User: The target is glucan 1,6-alpha-glucosidase from Lacticaseibacillus paracasei subsp. paracasei: MNVEAALAAPESVFYTYQQLIALRHEHDIVVHGAFTLLATVPGVMAYYRTLGTARWLVVANLTATIQPFHLPAPLKQVLITNLPGTPGETLAPYQTFAAVID

The starting antibody Fv, numbered sequentially along each chain, is: VH: EVHLVESGGALVKPGGSLKLSCAASGFTSIILAMSWVRQTPDKRLEWVATILFDGSSTYYPDSVKGQFTISRDNAKNTLYLQMSSLKSEDTAMYYCSIDDLFSDVYWGQGTSVTVSS VL: DVLMTQTPLSLPVSLGDQASISCKSSQSLLLNGSVSLLEWYLQKPGQSPKLLVYKASNRYSGVPDRFSGSGSGTDFTLKISRVEAEDLGTYYCFQLTHLPLAFGGGTKLEIK

Modelled complex:
Amino acid sequence: MNVEAALAAPESVFYTYQQLIALRHEHDIVVHGAFTLLATVPGVMAYYRTLGTARWLVVANLTATIQPFHLPAPLKQVLITNLPGTPGETLAPYQTFAAVID
Amino acid sequence: EVHLVESGGALVKPGGSLKLSCAASGFTSIILAMSWVRQTPDKRLEWVATILFDGSSTYYPDSVKGQFTISRDNAKNTLYLQMSSLKSEDTAMYYCSIDDLFSDVYWGQGTSVTVSS
Amino acid sequence: DVLMTQTPLSLPVSLGDQASISCKSSQSLLLNGSVSLLEWYLQKPGQSPKLLVYKASNRYSGVPDRFSGSGSGTDFTLKISRVEAEDLGTYYCFQLTHLPLAFGGGTKLEIK
């Protein structure tokens, strides 16, 4: 992969990794929030981080195929995403996002 | 308790091939990145490969691109480094390292590779 | 490629001294202008490297508060307020903002 092209593409997997690193310890909820794993289809990982009334949803499709995923509540704010657009009823291959959720 | 155990290091002749393994156990979180880092005899650390959470996005410096291949077996939580066309400058201690979603970073104890006639 | 330059190469100290180690990068390590993806590691003799500081200034879990990272962009510093025997070893900075990923050349903290 061309390094310049990878860093210039906002949806690149490498850039998503960097954004997840950047969120570390910037928010008490990432460090101290209670962890709750959601039930998903194989190959999809989803969990909450909850601290007080604040809740983040983190979702990753770890497969090369489209996977079903149902949002448990409306998203308030997308914090990180590796692909453009709003998450719907499915996750694109390798789609990963972190968002504030109600 | 998280453990990383590297294996497969050996003495090989120039031009030879070697496959390193790193077995990871004790993880309860998503692994964001798995990497190989080598330490040469002069104690310099050099990043040599990373594979990301998708199991297919791989990155290498030019010094080993085309020579080394990183891969992982998610079912076994095992990281591999396939090395070919080995040269004397590839002599090093090879460490695996894992970076997970909870901001934890783990390193193994290393496996030694010596490339010598 | 980003060049990571550490100074000094060797830092002799007495126990209880303050120590300061510099890391400079040839390019800014800010990701989108906000956070510098710069880490500090300590490698004690016979051991693998251990993370001390991430994102330039955040101490990793279990790291004593005598360690302090600072800096942004291209100039970074690791300070040890009162050196203890367990702090001896080689310190490396490492950047994750640009591919290829790169370590500094190391600073050996040793007794005078």

Model: All structures and binding outcomes here are computational predictions, and none has been measured.

User: What does light-chain L101V do?

Model: This variant is expected to bind about as well as the starting design, which stays in place. The leucine rests against target F14, whereas the shorter valine only grazes it, at no apparent cost.

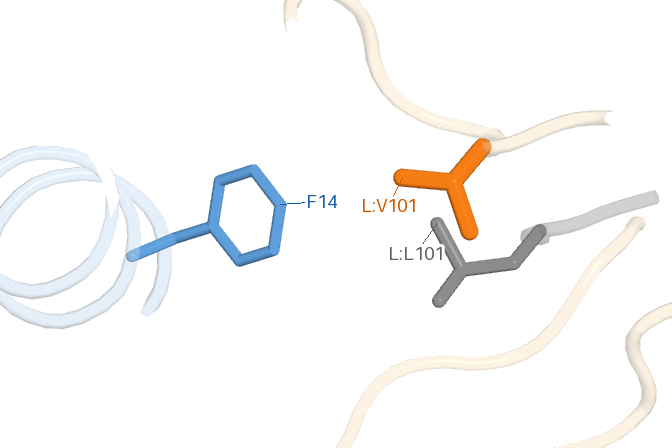
Light-chain L101V is shown beside target F14, with the old side chain gray, the new one orange and target residues blue. Dashes in these pictures mark polar contacts in a single prediction; the description keeps to bonds found in a majority of the models.

User: What about light-chain L31R?

Model: A weaker binder is expected, so leucine stays. It lies against target Y15 and Q18, while the arginine cannot be placed with confidence. A compact nonpolar side chain may suit this helical surface better than a long, charged one.

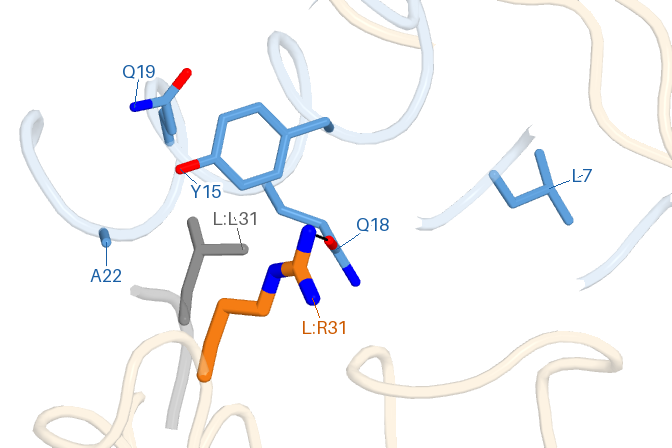
Light-chain L31R is shown with target L7, Y15, Q18, Q19 and A22.

User: And heavy-chain A33G + light-chain T97N?

Model: This is expected to be a stronger binder and becomes the best design so far. Glycine gives up most of alanine's contact with target Y17, and asparagine keeps threonine's backbone hydrogen bond to target Q18. Heavy-chain T28 and I30 take over contacts with target F35 and Y47 from heavy-chain F102 and L101. That rearrangement may help, but neither substitution can be credited alone.

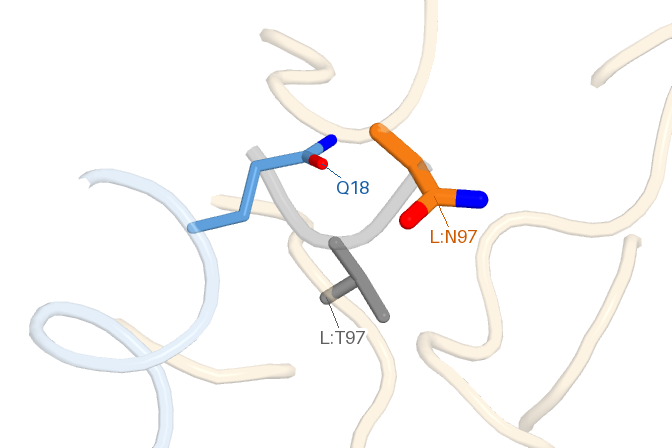
Light-chain T97N is shown beside target Q18.

User: What happens on adding light-chain L101F?

Model: The variant is expected to be a stronger binder, and the substitution is kept. Phenylalanine meets target F14, as leucine does. Elsewhere, heavy-chain D99 gains contact with target I21, and light-chain L96 loses its backbone hydrogen bond to target Q18. Since valine and leucine fare alike, the benefit may come from pairing two aromatic rings.

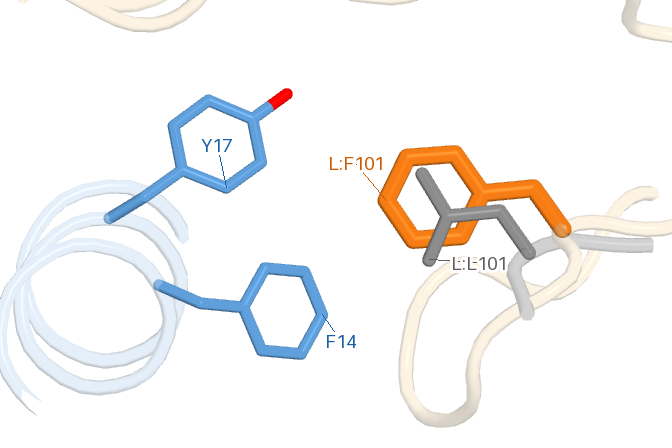
Light-chain L101F is shown with target F14 and Y17.

User: How does heavy-chain D100L+V105I fare?

Model: A stronger binder is expected, so both substitutions carry forward. The old aspartate and valine each only brush target R24. The new leucine has no steady partner, but isoleucine settles against that arginine. Heavy-chain S103 also gains a backbone hydrogen bond to it, while heavy-chain F102 trades a backbone bond with target H25 for packing against target T96 and F97. Better nonpolar packing around CDR-H3 plausibly explains the joint gain.

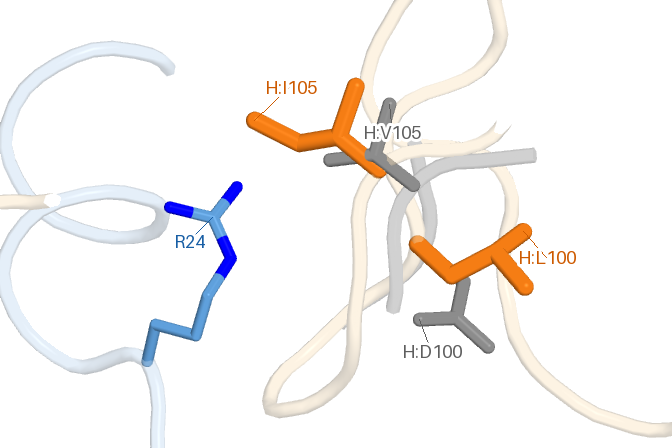
Heavy-chain D100L+V105I is shown with target R24.

User: What about heavy-chain L52F + light-chain L37N?

Model: This pair is expected to be a far weaker binder than the best design so far and is dropped. Phenylalanine retains leucine's contacts with target V13, F14 and Y17. Asparagine, however, barely reaches target I21, where leucine covers Q18, I21 and A22. Heavy-chain T28 also loses its hydrogen bonds to target R49. Lost packing, added bulk or both could be responsible.

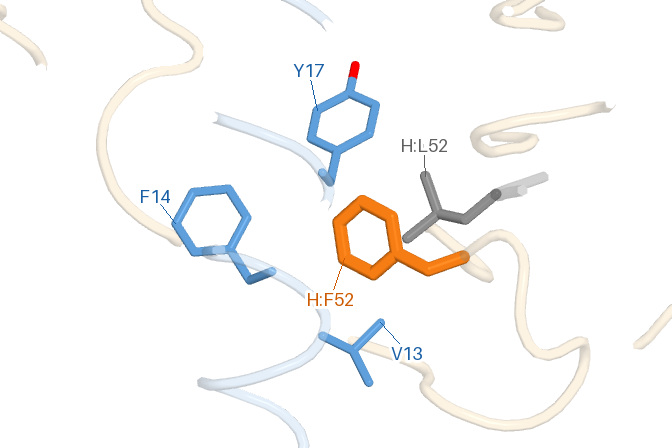
Heavy-chain L52F is shown with target V13, F14 and Y17.

User: And light-chain E39I+L99F?

Model: Predicted binding is about the same, so neither is adopted. Isoleucine loses glutamate's faint contact with target R24, and phenylalanine only skims target F14, where leucine sits closely. Light-chain L96 regains its backbone hydrogen bond to target Q18, perhaps offsetting contacts lost at target I21, A22 and R24.

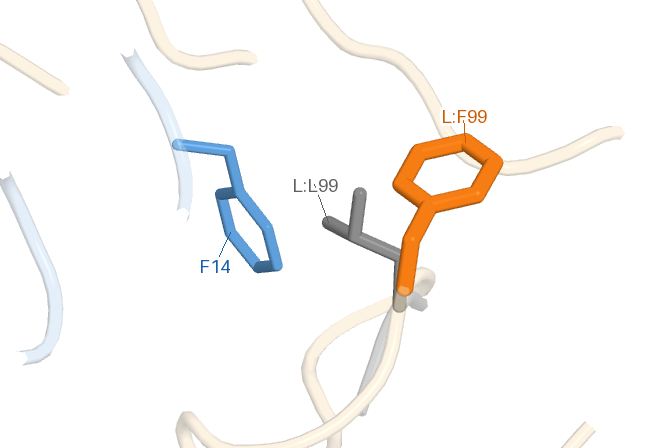
Light-chain L99F is shown beside target F14.

User: What does light-chain L37F+L96S do?

Model: It is expected to make a far weaker binder and is set aside. Phenylalanine touches target Q18, I21 and A22, just as leucine does. Serine gives up leucine's packing against target I21 for glancing contacts with F14 and Q18, and heavy-chain T28 loses its bonds to target R49. This variant alone cannot apportion the damage.

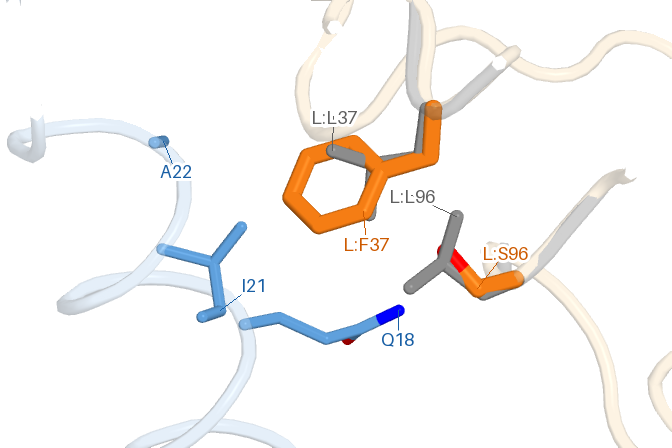
Light-chain L37F+L96S is shown with target Q18, I21 and A22, with the old binder laid onto the new pose.

User: And light-chain L37F by itself?

Model: A far weaker binder is expected here too, so this substitution is sufficient for a large loss, and leucine stays. Both side chains meet target Q18, I21 and A22, so the local contacts do not explain it. The ring may nudge the whole antibody, since heavy-chain T28 loses its bonds to target R49 and heavy-chain L101 leaves target T96.

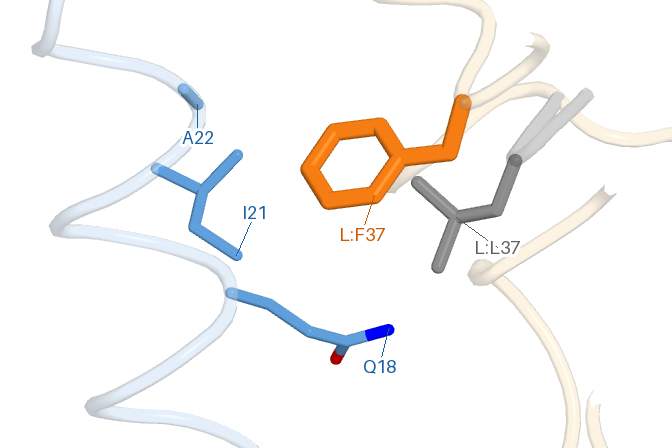
Light-chain L37F is shown with target Q18, I21 and A22.

User: How about heavy-chain S57Y?

Model: The variant is expected to be a weaker binder and is not kept. Serine touches only target V13, while tyrosine also reaches target A8, P10 and Y94 and hydrogen-bonds to the A8 backbone. However, heavy-chain L52 loses target V13 and F14, and heavy-chain F53 exchanges target T16 for L20. The extra reach seems to cost its neighbours more valuable packing.

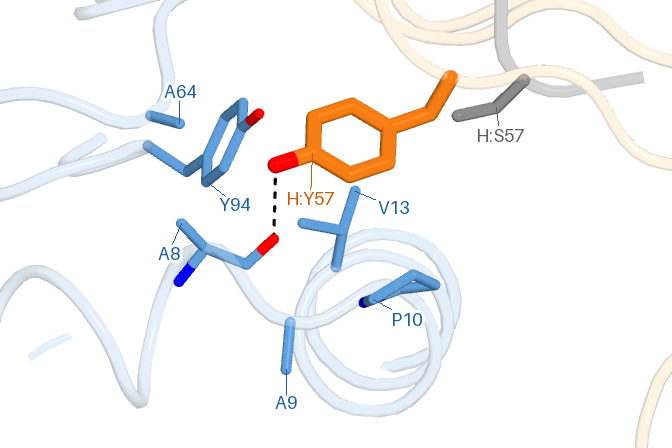
Heavy-chain S57Y is shown with target residues including A8, P10, V13 and Y94.

User: What comes of heavy-chain D54Q+S103M?

Model: Together they are expected to give a far weaker binder, so both are discarded. Glutamine loses aspartate's contact with target V13 and only grazes target L62. Methionine finds no stable contact to replace serine's backbone hydrogen bond to target R24. The pose shifts and heavy-chain T28 loses its bonds to target R49, suggesting that one or both original residues help seat the antibody.

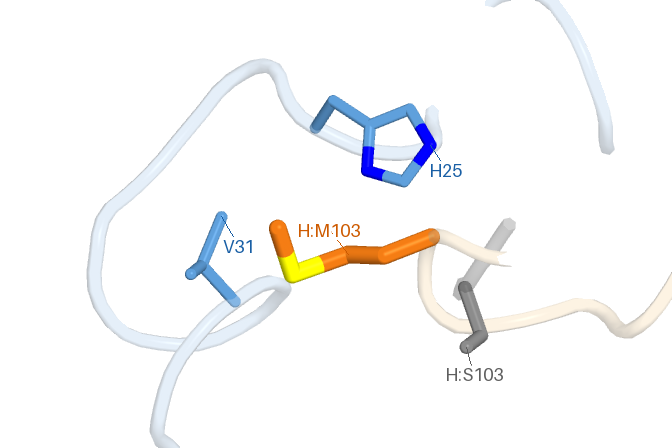
Heavy-chain S103M is shown with target H25 and V31, with the old binder laid onto the new pose.

User: And heavy-chain S29G?

Model: This is expected to be a stronger binder and becomes the best design so far. Serine lightly touches target Y47 and R49, and glycine adds similarly faint contacts with target F35 and M45. These hardly explain the gain, though glycine's small size and backbone freedom may let CDR-H1 fit the target's strands more comfortably.

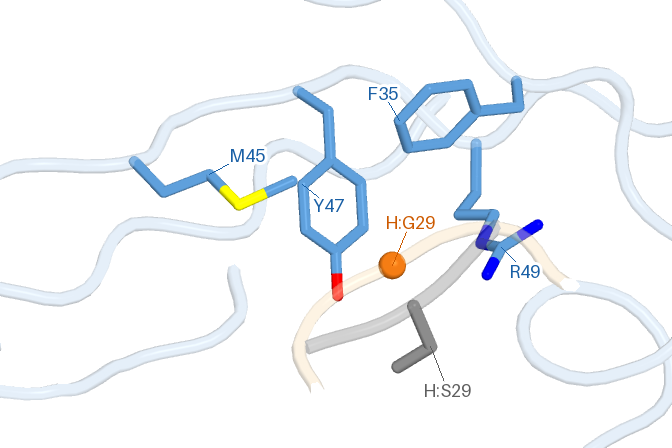
Heavy-chain S29G is shown with target F35, M45, Y47 and R49.

User: What about heavy-chain I30Y?

Model: An about equally strong binder is expected, and isoleucine stays. Tyrosine keeps the contacts with target M45 and L62 but loses target Y47. Its broader surface may make up the difference.

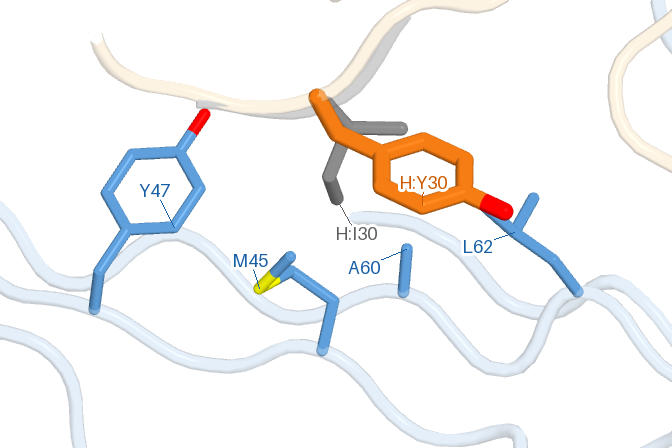
Heavy-chain I30Y is shown with target M45, Y47, A60 and L62.

User: How does heavy-chain I30L+F102V fare?

Model: It is expected to be a far weaker binder, so neither substitution is retained. Leucine replaces isoleucine's packing against target M45, Y47 and L62 with a backbone hydrogen bond to Y47. Valine touches only target Y47, whereas phenylalanine spans target V58, I80, T96, F97 and A98. Vacating two largely hydrophobic patches is the likely cause, although their shares are unknown.

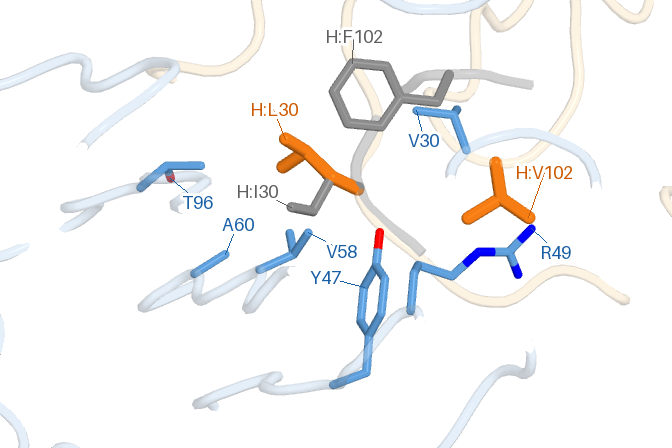
Heavy-chain I30L+F102V is shown with target residues including Y47, V58 and T96, with the old binder laid onto the new pose.

User: And heavy-chain L52W?

Model: A far weaker binder is expected, and leucine remains. Tryptophan keeps contact with target V13 and Y17 but exchanges F14 for L20. Farther away, heavy-chain T28 loses its bonds to target R49, and heavy-chain I30 leaves target L62. The large ring probably cannot fit against the helix without displacing other loops.

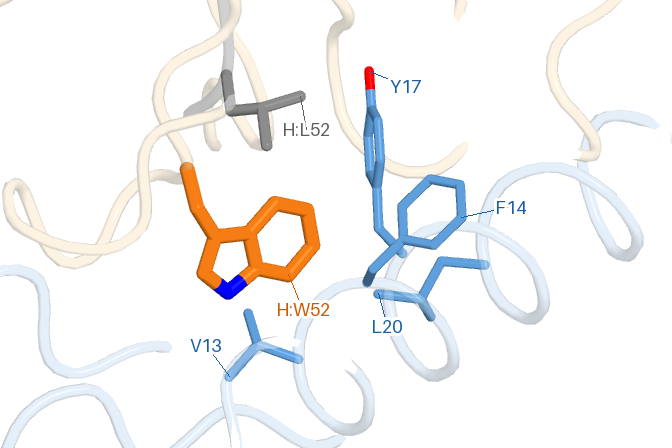
Heavy-chain L52W is shown with target V13, F14, Y17 and L20.

User: Which design is best overall?

Model: It combines heavy-chain S29G+A33G+D100L+V105I with light-chain T97N+L101F and is expected to be a far stronger binder than the start, with a confidently modelled interface.

Its sequence is: VH: EVHLVESGGALVKPGGSLKLSCAASGFTGIILGMSWVRQTPDKRLEWVATILFDGSSTYYPDSVKGQFTISRDNAKNTLYLQMSSLKSEDTAMYYCSIDLLFSDIYWGQGTSVTVSS VL: DVLMTQTPLSLPVSLGDQASISCKSSQSLLLNGSVSLLEWYLQKPGQSPKLLVYKASNRYSGVPDRFSGSGSGTDFTLKISRVEAEDLGTYYCFQLNHLPFAFGGGTKLEIK

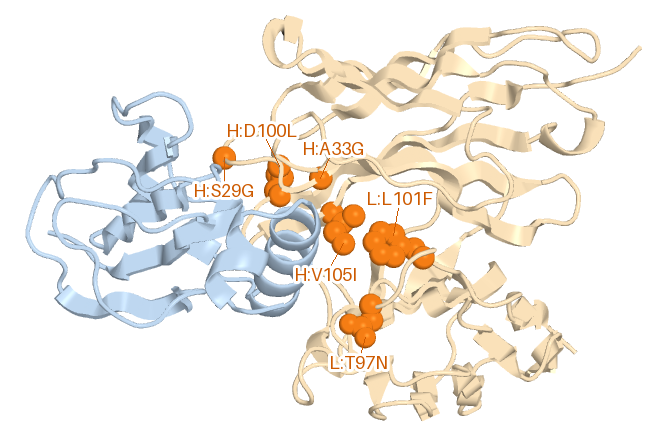
The final complex is shown with the target pale blue, the binder pale orange and side chains that differ from the start as orange spheres.

User: What does this target want from a binder?

Model: The predictions favor closely fitted nonpolar side chains along the target's helical face from V13 to A22. These include leucines at heavy-chain 52 and light-chain 31 and 37, and aromatic rings at heavy-chain 53 and light-chain 101. Target R24 takes a salt bridge from heavy-chain D99, a backbone hydrogen bond from heavy-chain S103 and packing from heavy-chain I105.

On the target's strands, the predictions favor heavy-chain F102 against the hydrophobic patch, isoleucine or tyrosine at heavy-chain 30, glycine at heavy-chain 29, and heavy-chain T28 hydrogen-bonded to target R49, a link lost in most of the variants predicted to be far weaker.

They disfavor arginine at light-chain 31 and bulky rings at light-chain 37 or heavy-chain 52 and 57. Extra bulk appears useful only where it leaves the other loops seated.